User: Which surface of nitrogen regulatory protein P-II does this nanobody cover?

Target: MITTFRRQKIEILVDAPLVRRVAAAAAGVGIVHYTLVPTLGGVGARGAWSDDQVTGAEAKVLFVAVTGEEKAEALATALAPLLDSHGLMLMIGPVEVVRGEKF

Starting nanobody: QVQLQESGGGLVQPGGSLRLSCAASGDVSSINILGWYRQSPGKQRELVATILSSGRTIHVYSVKGRFTISRENAKNAWYLQMNSLKPEDTGVYYCHAILLDLRHSWGQGTQVTVSS

Predicted structure:
Amino acid sequence: MITTFRRQKIEILVDAPLVRRVAAAAAGVGIVHYTLVPTLGGVGARGAWSDDQVTGAEAKVLFVAVTGEEKAEALATALAPLLDSHGLMLMIGPVEVVRGEKF
Amino acid sequence: QVQLQESGGGLVQPGGSLRLSCAASGDVSSINILGWYRQSPGKQRELVATILSSGRTIHVYSVKGRFTISRENAKNAWYLQMNSLKPEDTGVYYCHAILLDLRHSWGQGTQVTVSS
Repeated sequence: MITTFRRQKIEILVDAPLVRRVAAAAAGVGIVHYTLVPTLGGVGARGAWSDDQVTGAEAKVLFVAVTGEEKAEALATALAPLLDSHGLMLMIGPVEVVRGEKF
Repeated sequence: QVQLQESGGGLVQPGGSLRLSCAASGDVSSINILGWYRQSPGKQRELVATILSSGRTIHVYSVKGRFTISRENAKNAWYLQMNSLKPEDTGVYYCHAILLDLRHSWGQGTQVTVSS
């Protein structure tokens, strides 16, 4: 039986030009380990996006982190004013991790 | 734009105290996250403590119970009270503000040296 630890997984879908600012906000609440995942494209409430645009301005990146509940709540609070105005999709959920000391 | 200026650094003996100040000017009402970071020689800059516009604070484990971040609204100023200082607290301390629209600014830094 593998021992697991409860943490919070954060996923933020964000326009590529804003991803560094999202990472800075995450660092500002102590979330310093994350993965950036490029997306091929998709369809959301505000329409479609794709990574095949010449400028890349319409591309979106998925910011992924696993952290403790306090830091996840702090980041969500900080980003809440931007969800509608800047088109961020913020997903937070419980996750079990195998090596809890790394999160 | 927001401009940040740190002050209050210096030389102090182990066990001593310092209070760092961060004075903000410009679009101060848009500051969402204000953090104190430090950089020791040969290391990367790391978060020490943060305060959100809601008043919520976060302190990293290595300073919890010894350092306290606070805000003085009347002066547009933020403080880091540092008690029980240790040699490993030595470094350049920076103030960093993230605005509601995610723009951000760094201060210039203030040196803190803890040695006997």

Advisor: It covers a helical, alanine-rich surface formed mainly by two target stretches, Arg21 to Val29 and Glu70 to Leu82. All three CDR loops and part of the framework touch it. Numbering is sequential along each chain, not an antibody scheme. All structures and effects on binding here are computed, not measured.

User: In CDR3, binder Ile98 rests on target Ala24 and Ala25. Is predicted binding diminished in the Ile98 to Trp mutant?

Advisor: Yes, it is predicted to diminish. No reliable binding arrangement emerges, so the cause is uncertain, though the large ring may be hard to accommodate in this version of the binder.

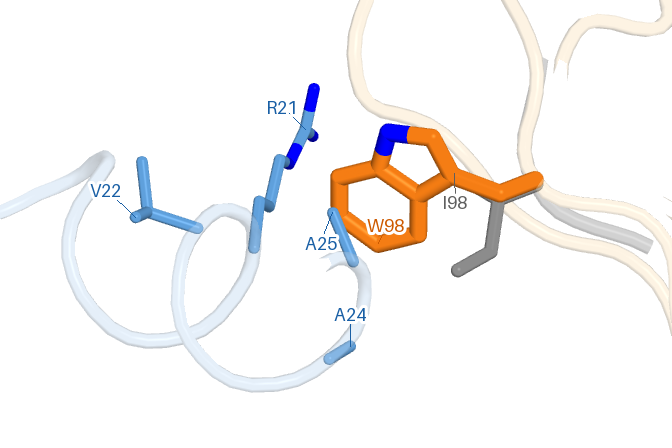
Ile98 to Trp, with the old side chain gray, the new one orange, and target Arg21, Val22, Ala24 and Ala25 blue. These views use one predicted model apiece and draw its polar contacts as dashes; the text counts only contacts that most of the models share.

User: Binder Leu100, also in CDR3, grazes target Pro81 and Leu82. Does Leu100 to Arg strengthen or weaken the modelled complex?

Advisor: It does neither appreciably in the prediction. Arginine only brushes target Leu82, so probably little contact is at stake. The starting design stays.

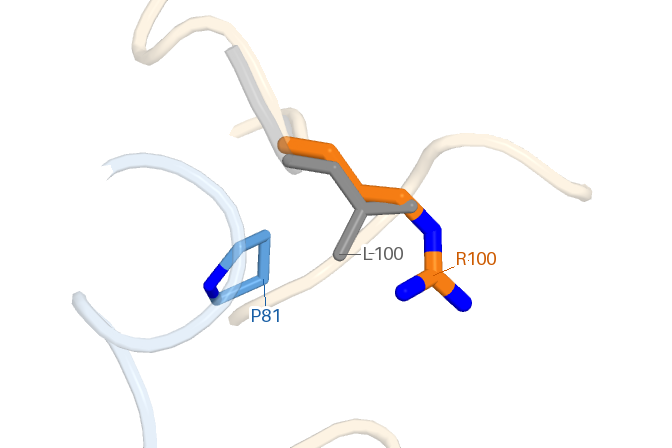
Leu100 to Arg beside target Pro81.

User: In CDR2, binder Arg56 forms a salt bridge with target Glu73 and a hydrogen bond to the Glu70 backbone. I only have budget for mutants expected to improve binding. Does Arg56 to Met qualify?

Advisor: It qualifies; predicted binding rises sharply. Methionine lies against target Glu73 and Ala74. Nonpolar contact with this helix may be worth more than polar bonds that compete with water. This becomes the best design so far.

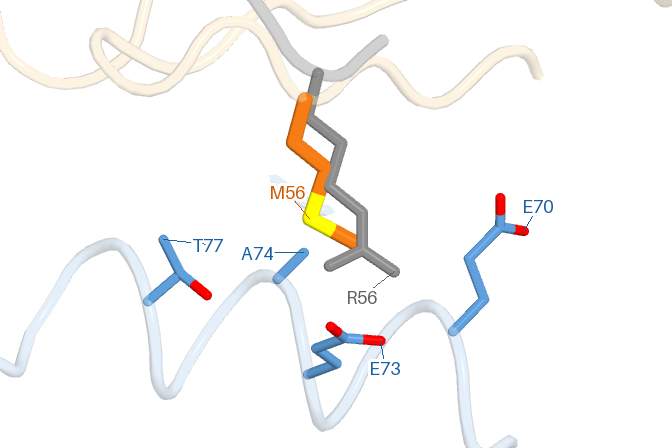
Arg56 to Met with target Glu70, Glu73, Ala74 and Thr77.

User: In that design, binder Leu102 of CDR3 leans on target Arg21 and Leu82. Does Leu102 to Val diminish predicted binding?

Advisor: Yes, the predicted loss is large, and the binder has no dependable placement. Valine is shorter and branches near the backbone, so it may not reach the same patch.

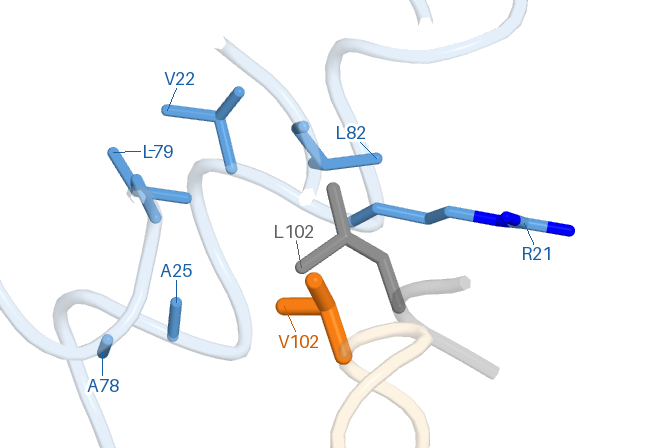
Leu102 to Val near target Arg21, Leu79 and Leu82.

User: Binder Leu52 in CDR2 covers target Ala74, Thr77 and Ala78. Does Leu52 to Trp strengthen or weaken the modelled complex?

Advisor: It greatly weakens the modelled complex, leaving its geometry uncertain. Tryptophan is probably too bulky to lie so close to the helix.

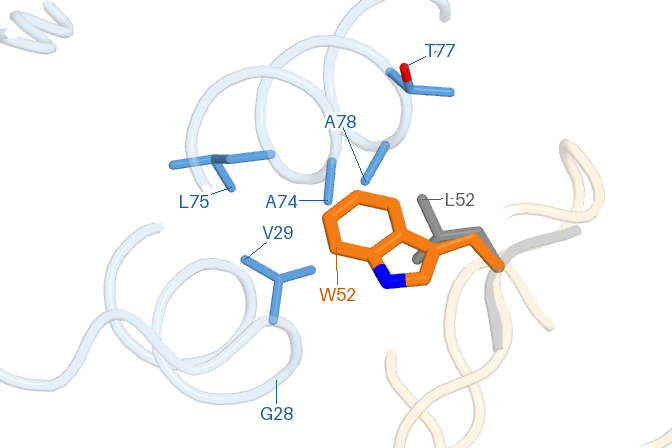
Leu52 to Trp, overlaid on the earlier pose, with target Ala74, Thr77 and Ala78.

User: Consider Leu52 to Ile, Leu102 to Asn and Arg103 to Gln together. Besides those two leucines, this replaces a binder arginine that skims target Arg21. Do the predictions justify budgeting for it?

Advisor: They don't; computed binding drops steeply. The binder sits differently, with its Ile52 against target Glu70 and Glu73, while its Asn102 and Gln103 make no lasting contact. Lost hydrophobic packing is a plausible cause, but no single substitution can be blamed.

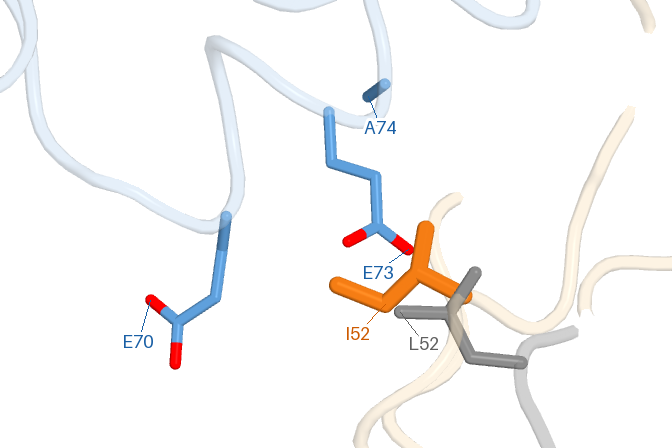
Leu52 to Ile, with the old binder overlaid on the new pose, near target Glu70, Glu73 and Ala74.

User: Binder Thr50 hydrogen-bonds to the backbone of target Gly28, and the backbone of binder Asp101 bonds to target Arg21. Is predicted binding diminished by Thr50 to Val, Asp101 to Glu and Leu102 to Phe together?

Advisor: Yes, it is predicted to fall heavily, with no convincing docked arrangement. Valine lacks threonine's hydrogen-bonding hydroxyl, which may matter, although the three effects cannot be separated.

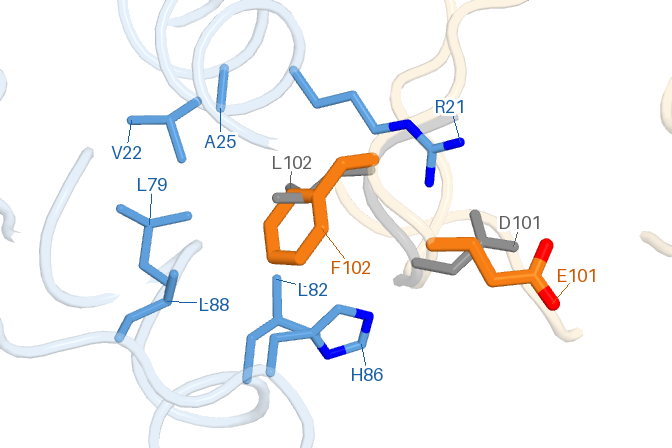
Leu102 to Phe and Asp101 to Glu, overlaid on the earlier pose, near target Arg21, Leu82 and His86.

User: Binder Ile33 in CDR1 contacts target Ala25, Gly28 and Ala78, while binder Ser54 just reaches target Thr77. Does combining Ile33 to Gly, Ser54 to Arg and Leu102 to Asn strengthen or weaken the modelled complex?

Advisor: It weakens it severely in the prediction, and the binder finds no clear position. Removing two hydrophobic side chains at once probably costs too much packing, though each substitution's share is unknown.

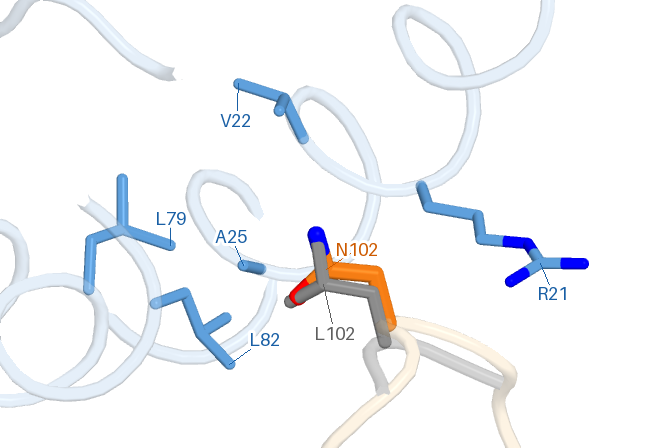
Leu102 to Asn, overlaid on the earlier pose, with target Arg21, Leu79 and Leu82.

User: Binder Ile58 touches target Val29, Lys71 and Ala74. Binder Ile98 still rests on target Ala24 and Ala25, and binder His104 has no consistent partner. Does a mutant with Ile58 to Leu, Ile98 to Trp and His104 to Tyr qualify for my budget?

Advisor: It qualifies; predicted binding goes up, and all three join Met56 in the best design so far. Binder Leu58 meets target Val29, Glu70 and Ala74. Binder Trp98 spans target Ala24, Ala25, Leu79 and Leu82 and hydrogen-bonds to the Arg21 backbone. Binder Tyr104 lies against target Arg21 and Ala24.

Elsewhere, target Gly28 gains a backbone hydrogen bond from binder Tyr37 and contact with binder Leu47. Binder Leu100 settles onto target Leu82, while binder Asp101 loses its bond to target Arg21.

Bridging both helices with a broad ring plausibly helps. Yet Trp98 alone lowers predicted binding in the starting design, so its value seems to depend on the accompanying residues.

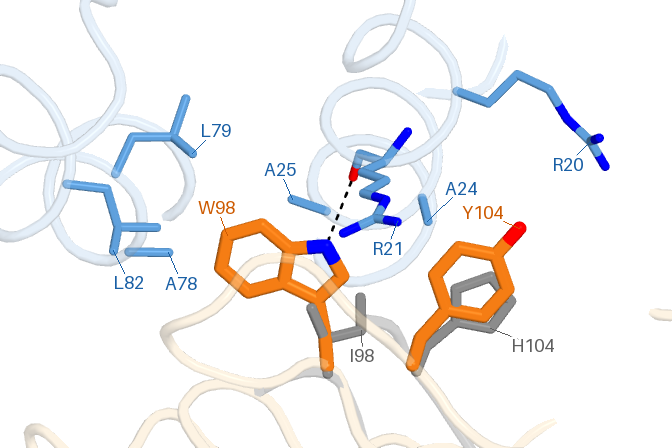
Ile98 to Trp and His104 to Tyr with target Arg21, Ala24, Ala25, Leu79 and Leu82.

User: Binder Asp101 now grazes target Arg21 and His86, and binder Arg103 sits near that same positively charged arginine. Is predicted binding diminished by Trp98 to Glu, Asp101 to Thr and Arg103 to Asn together?

Advisor: Yes, it is predicted to drop sharply, with no trustworthy placement. Putting a charge where tryptophan covers alanines and leucines may outweigh any relief of repulsion, but that substitution is not tested alone.

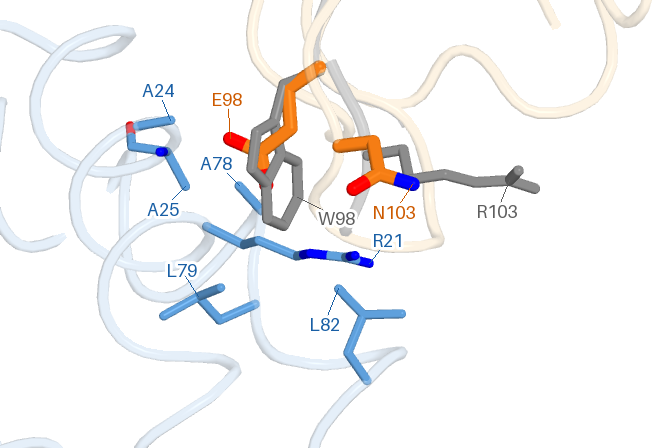
Trp98 to Glu and Arg103 to Asn, overlaid on the earlier pose, near target Arg21, Ala25 and Leu82.

User: Binder Leu52 still covers target Ala74, Thr77 and Ala78, and binder Tyr104 meets target Arg21 and Ala24. Do Leu52 to Ser, Asp101 to Ala and Tyr104 to Arg together strengthen or weaken the modelled complex?

Advisor: They weaken it greatly, and the predicted arrangement is unreliable. Serine offers little nonpolar surface, and the new arginine could repel target Arg21. Either might contribute.

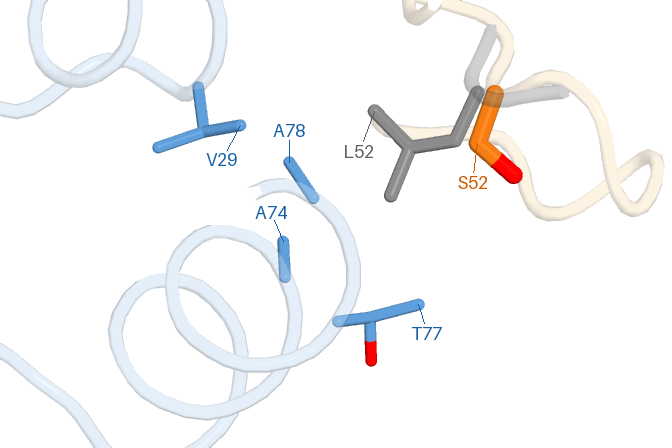
Leu52 to Ser, overlaid on the earlier pose, with target Val29, Ala74, Thr77 and Ala78.

User: At that same contact, does Leu52 to Ala alone earn a place in my budget?

Advisor: It doesn't; predicted binding falls a long way, with no well-defined docking. Alanine probably leaves a gap. Since tryptophan also fares badly, the position seems to need an intermediate size.

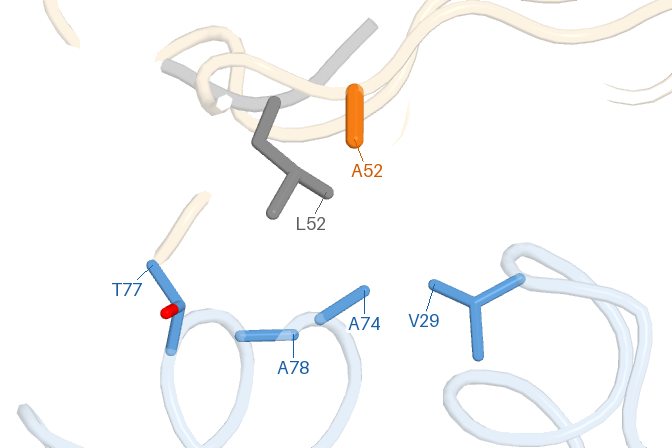
Leu52 to Ala with target Val29, Ala74, Thr77 and Ala78.

User: Binder Ser54 in CDR2 only skims target Thr77. Is predicted binding diminished in the Ser54 to Asn mutant?

Advisor: No, predicted binding is about the same. Asparagine also skims target Thr77, suggesting a peripheral position. Binder Leu47 and Leu58 lose contact with target Gly28 and Ala74, respectively, at no evident cost. Serine stays.

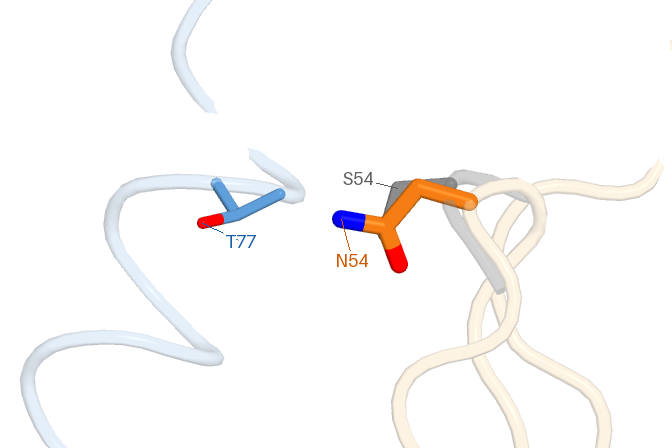
Ser54 to Asn beside target Thr77.

User: Binder Leu100 now rests on target Leu82. Does Leu100 to Ile strengthen or weaken the modelled complex?

Advisor: It weakens the modelled complex. Isoleucine still contacts target Leu82, while binder Leu47 loses its contact with target Gly28. That loss also occurs harmlessly with Ser54 to Asn, so the contacts don't explain this result.

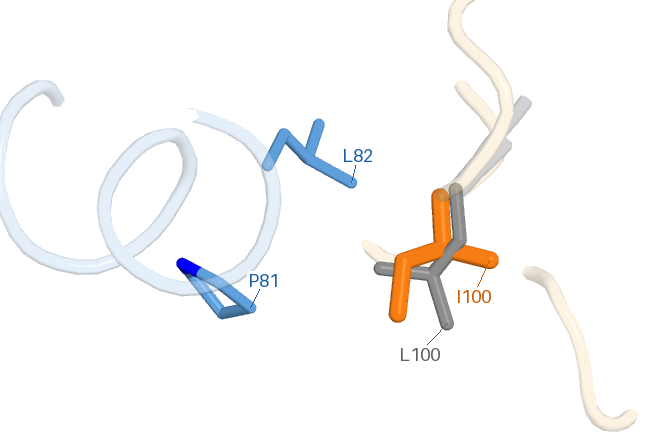
Leu100 to Ile with target Pro81 and Leu82.

User: Binder Leu58 in CDR2 sits among target Val29, Glu70 and Ala74. Does Leu58 to Phe qualify for the budget?

Advisor: It doesn't; expected binding goes far down, and no credible arrangement appears. The rigid ring may crowd a space that accepts leucine or isoleucine.

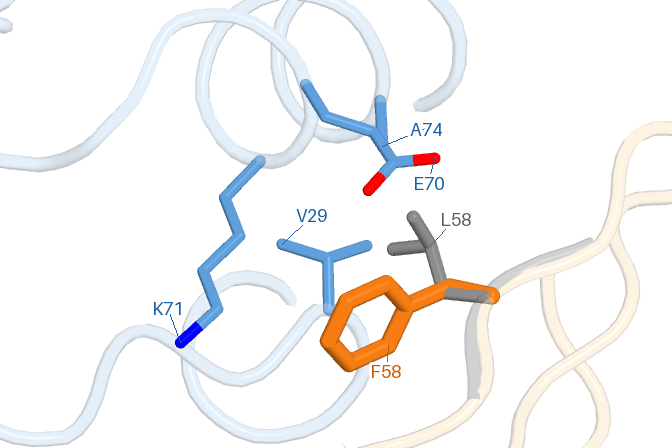
Leu58 to Phe, overlaid on the earlier pose, with target Val29, Glu70, Lys71 and Ala74.

User: Returning to binder Leu100 on target Leu82, is predicted binding diminished by Leu100 to Phe?

Advisor: No; it is predicted to be enhanced, making this the best design so far. Phenylalanine covers both target Pro81 and Leu82. Binder Asn32 gains packing against target Ala78 and binder Lys64 a salt bridge with target Glu70, while binder Leu102 loses touch with target Leu18. Aromatic rings often stack well on proline, which may explain part of the gain.

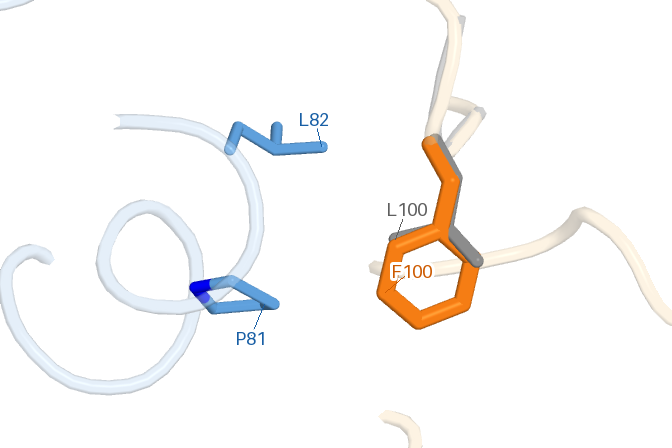
Leu100 to Phe with target Pro81 and Leu82.

User: Binder Leu102 now contacts target Arg21, Leu82 and His86. Does Leu102 to Phe strengthen or weaken the modelled complex?

Advisor: It does neither; predicted binding is roughly level, so leucine stays. Phenylalanine keeps those partners and adds target Leu18, Val22 and Leu88. The site apparently tolerates a larger hydrophobic residue, but extra contacts need not bring a gain.

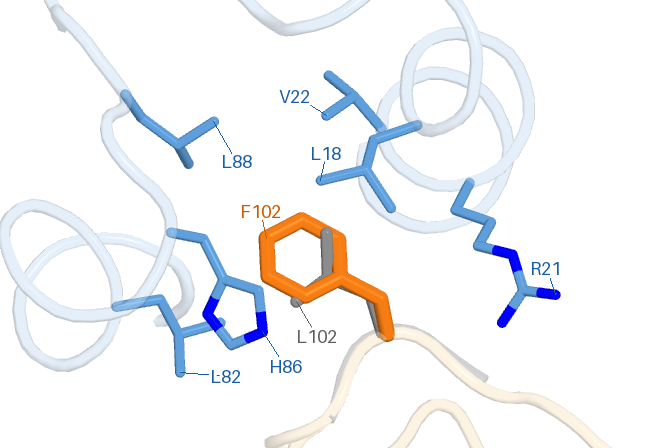
Leu102 to Phe with target Leu18, Arg21, Val22, Leu82, His86 and Leu88.

User: Which design comes out best overall?

Advisor: The one carrying Arg56 to Met, Ile58 to Leu, Ile98 to Trp, Leu100 to Phe and His104 to Tyr. It is predicted to bind far better than the start, with moderate confidence in its interface.

Final nanobody: QVQLQESGGGLVQPGGSLRLSCAASGDVSSINILGWYRQSPGKQRELVATILSSGMTLHVYSVKGRFTISRENAKNAWYLQMNSLKPEDTGVYYCHAWLFDLRYSWGQGTQVTVSS

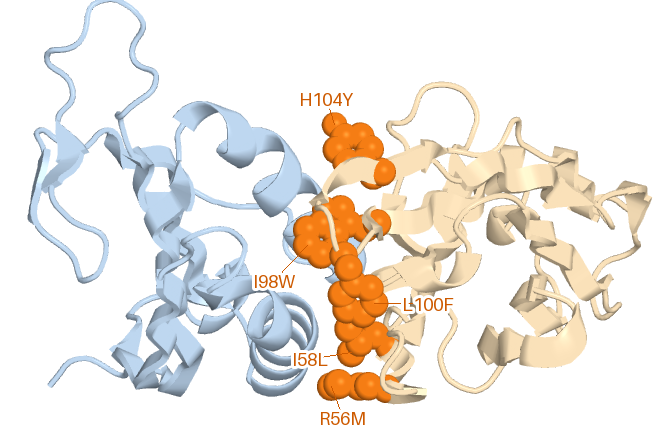
The whole final complex, with the target pale blue, the binder pale orange and the side chains that differ from the start as orange spheres.

User: What does this target want from a binder?

Advisor: The predictions favor closely fitted hydrophobic side chains across both helices. In CDR2, that means Leu52, Met56 and Leu58 around target Ala74, with methionine preferred even over a salt-bridging arginine. In CDR3, they favor Phe100 on target Pro81 and Leu82, and leucine or phenylalanine at binder position 102. Binder Trp98 and Tyr104 cover the area around target Arg21 and Ala24, but are supported only as a set with Leu58, in a binder that already has Met56.

The favored design also keeps its Ile33 between the helices, along with hydrogen bonds to the target backbone: binder Asn32 to target Ala78, and binder Tyr37 and Thr50 to target Gly28. None of these is tested alone.

In the binder, the predictions argue against alanine or tryptophan at 52, phenylalanine at 58, isoleucine at 100 and valine at 102. Less directly, the combined mutants warn against small polar or charged replacements for the hydrophobic residues at 52, 98 and 102.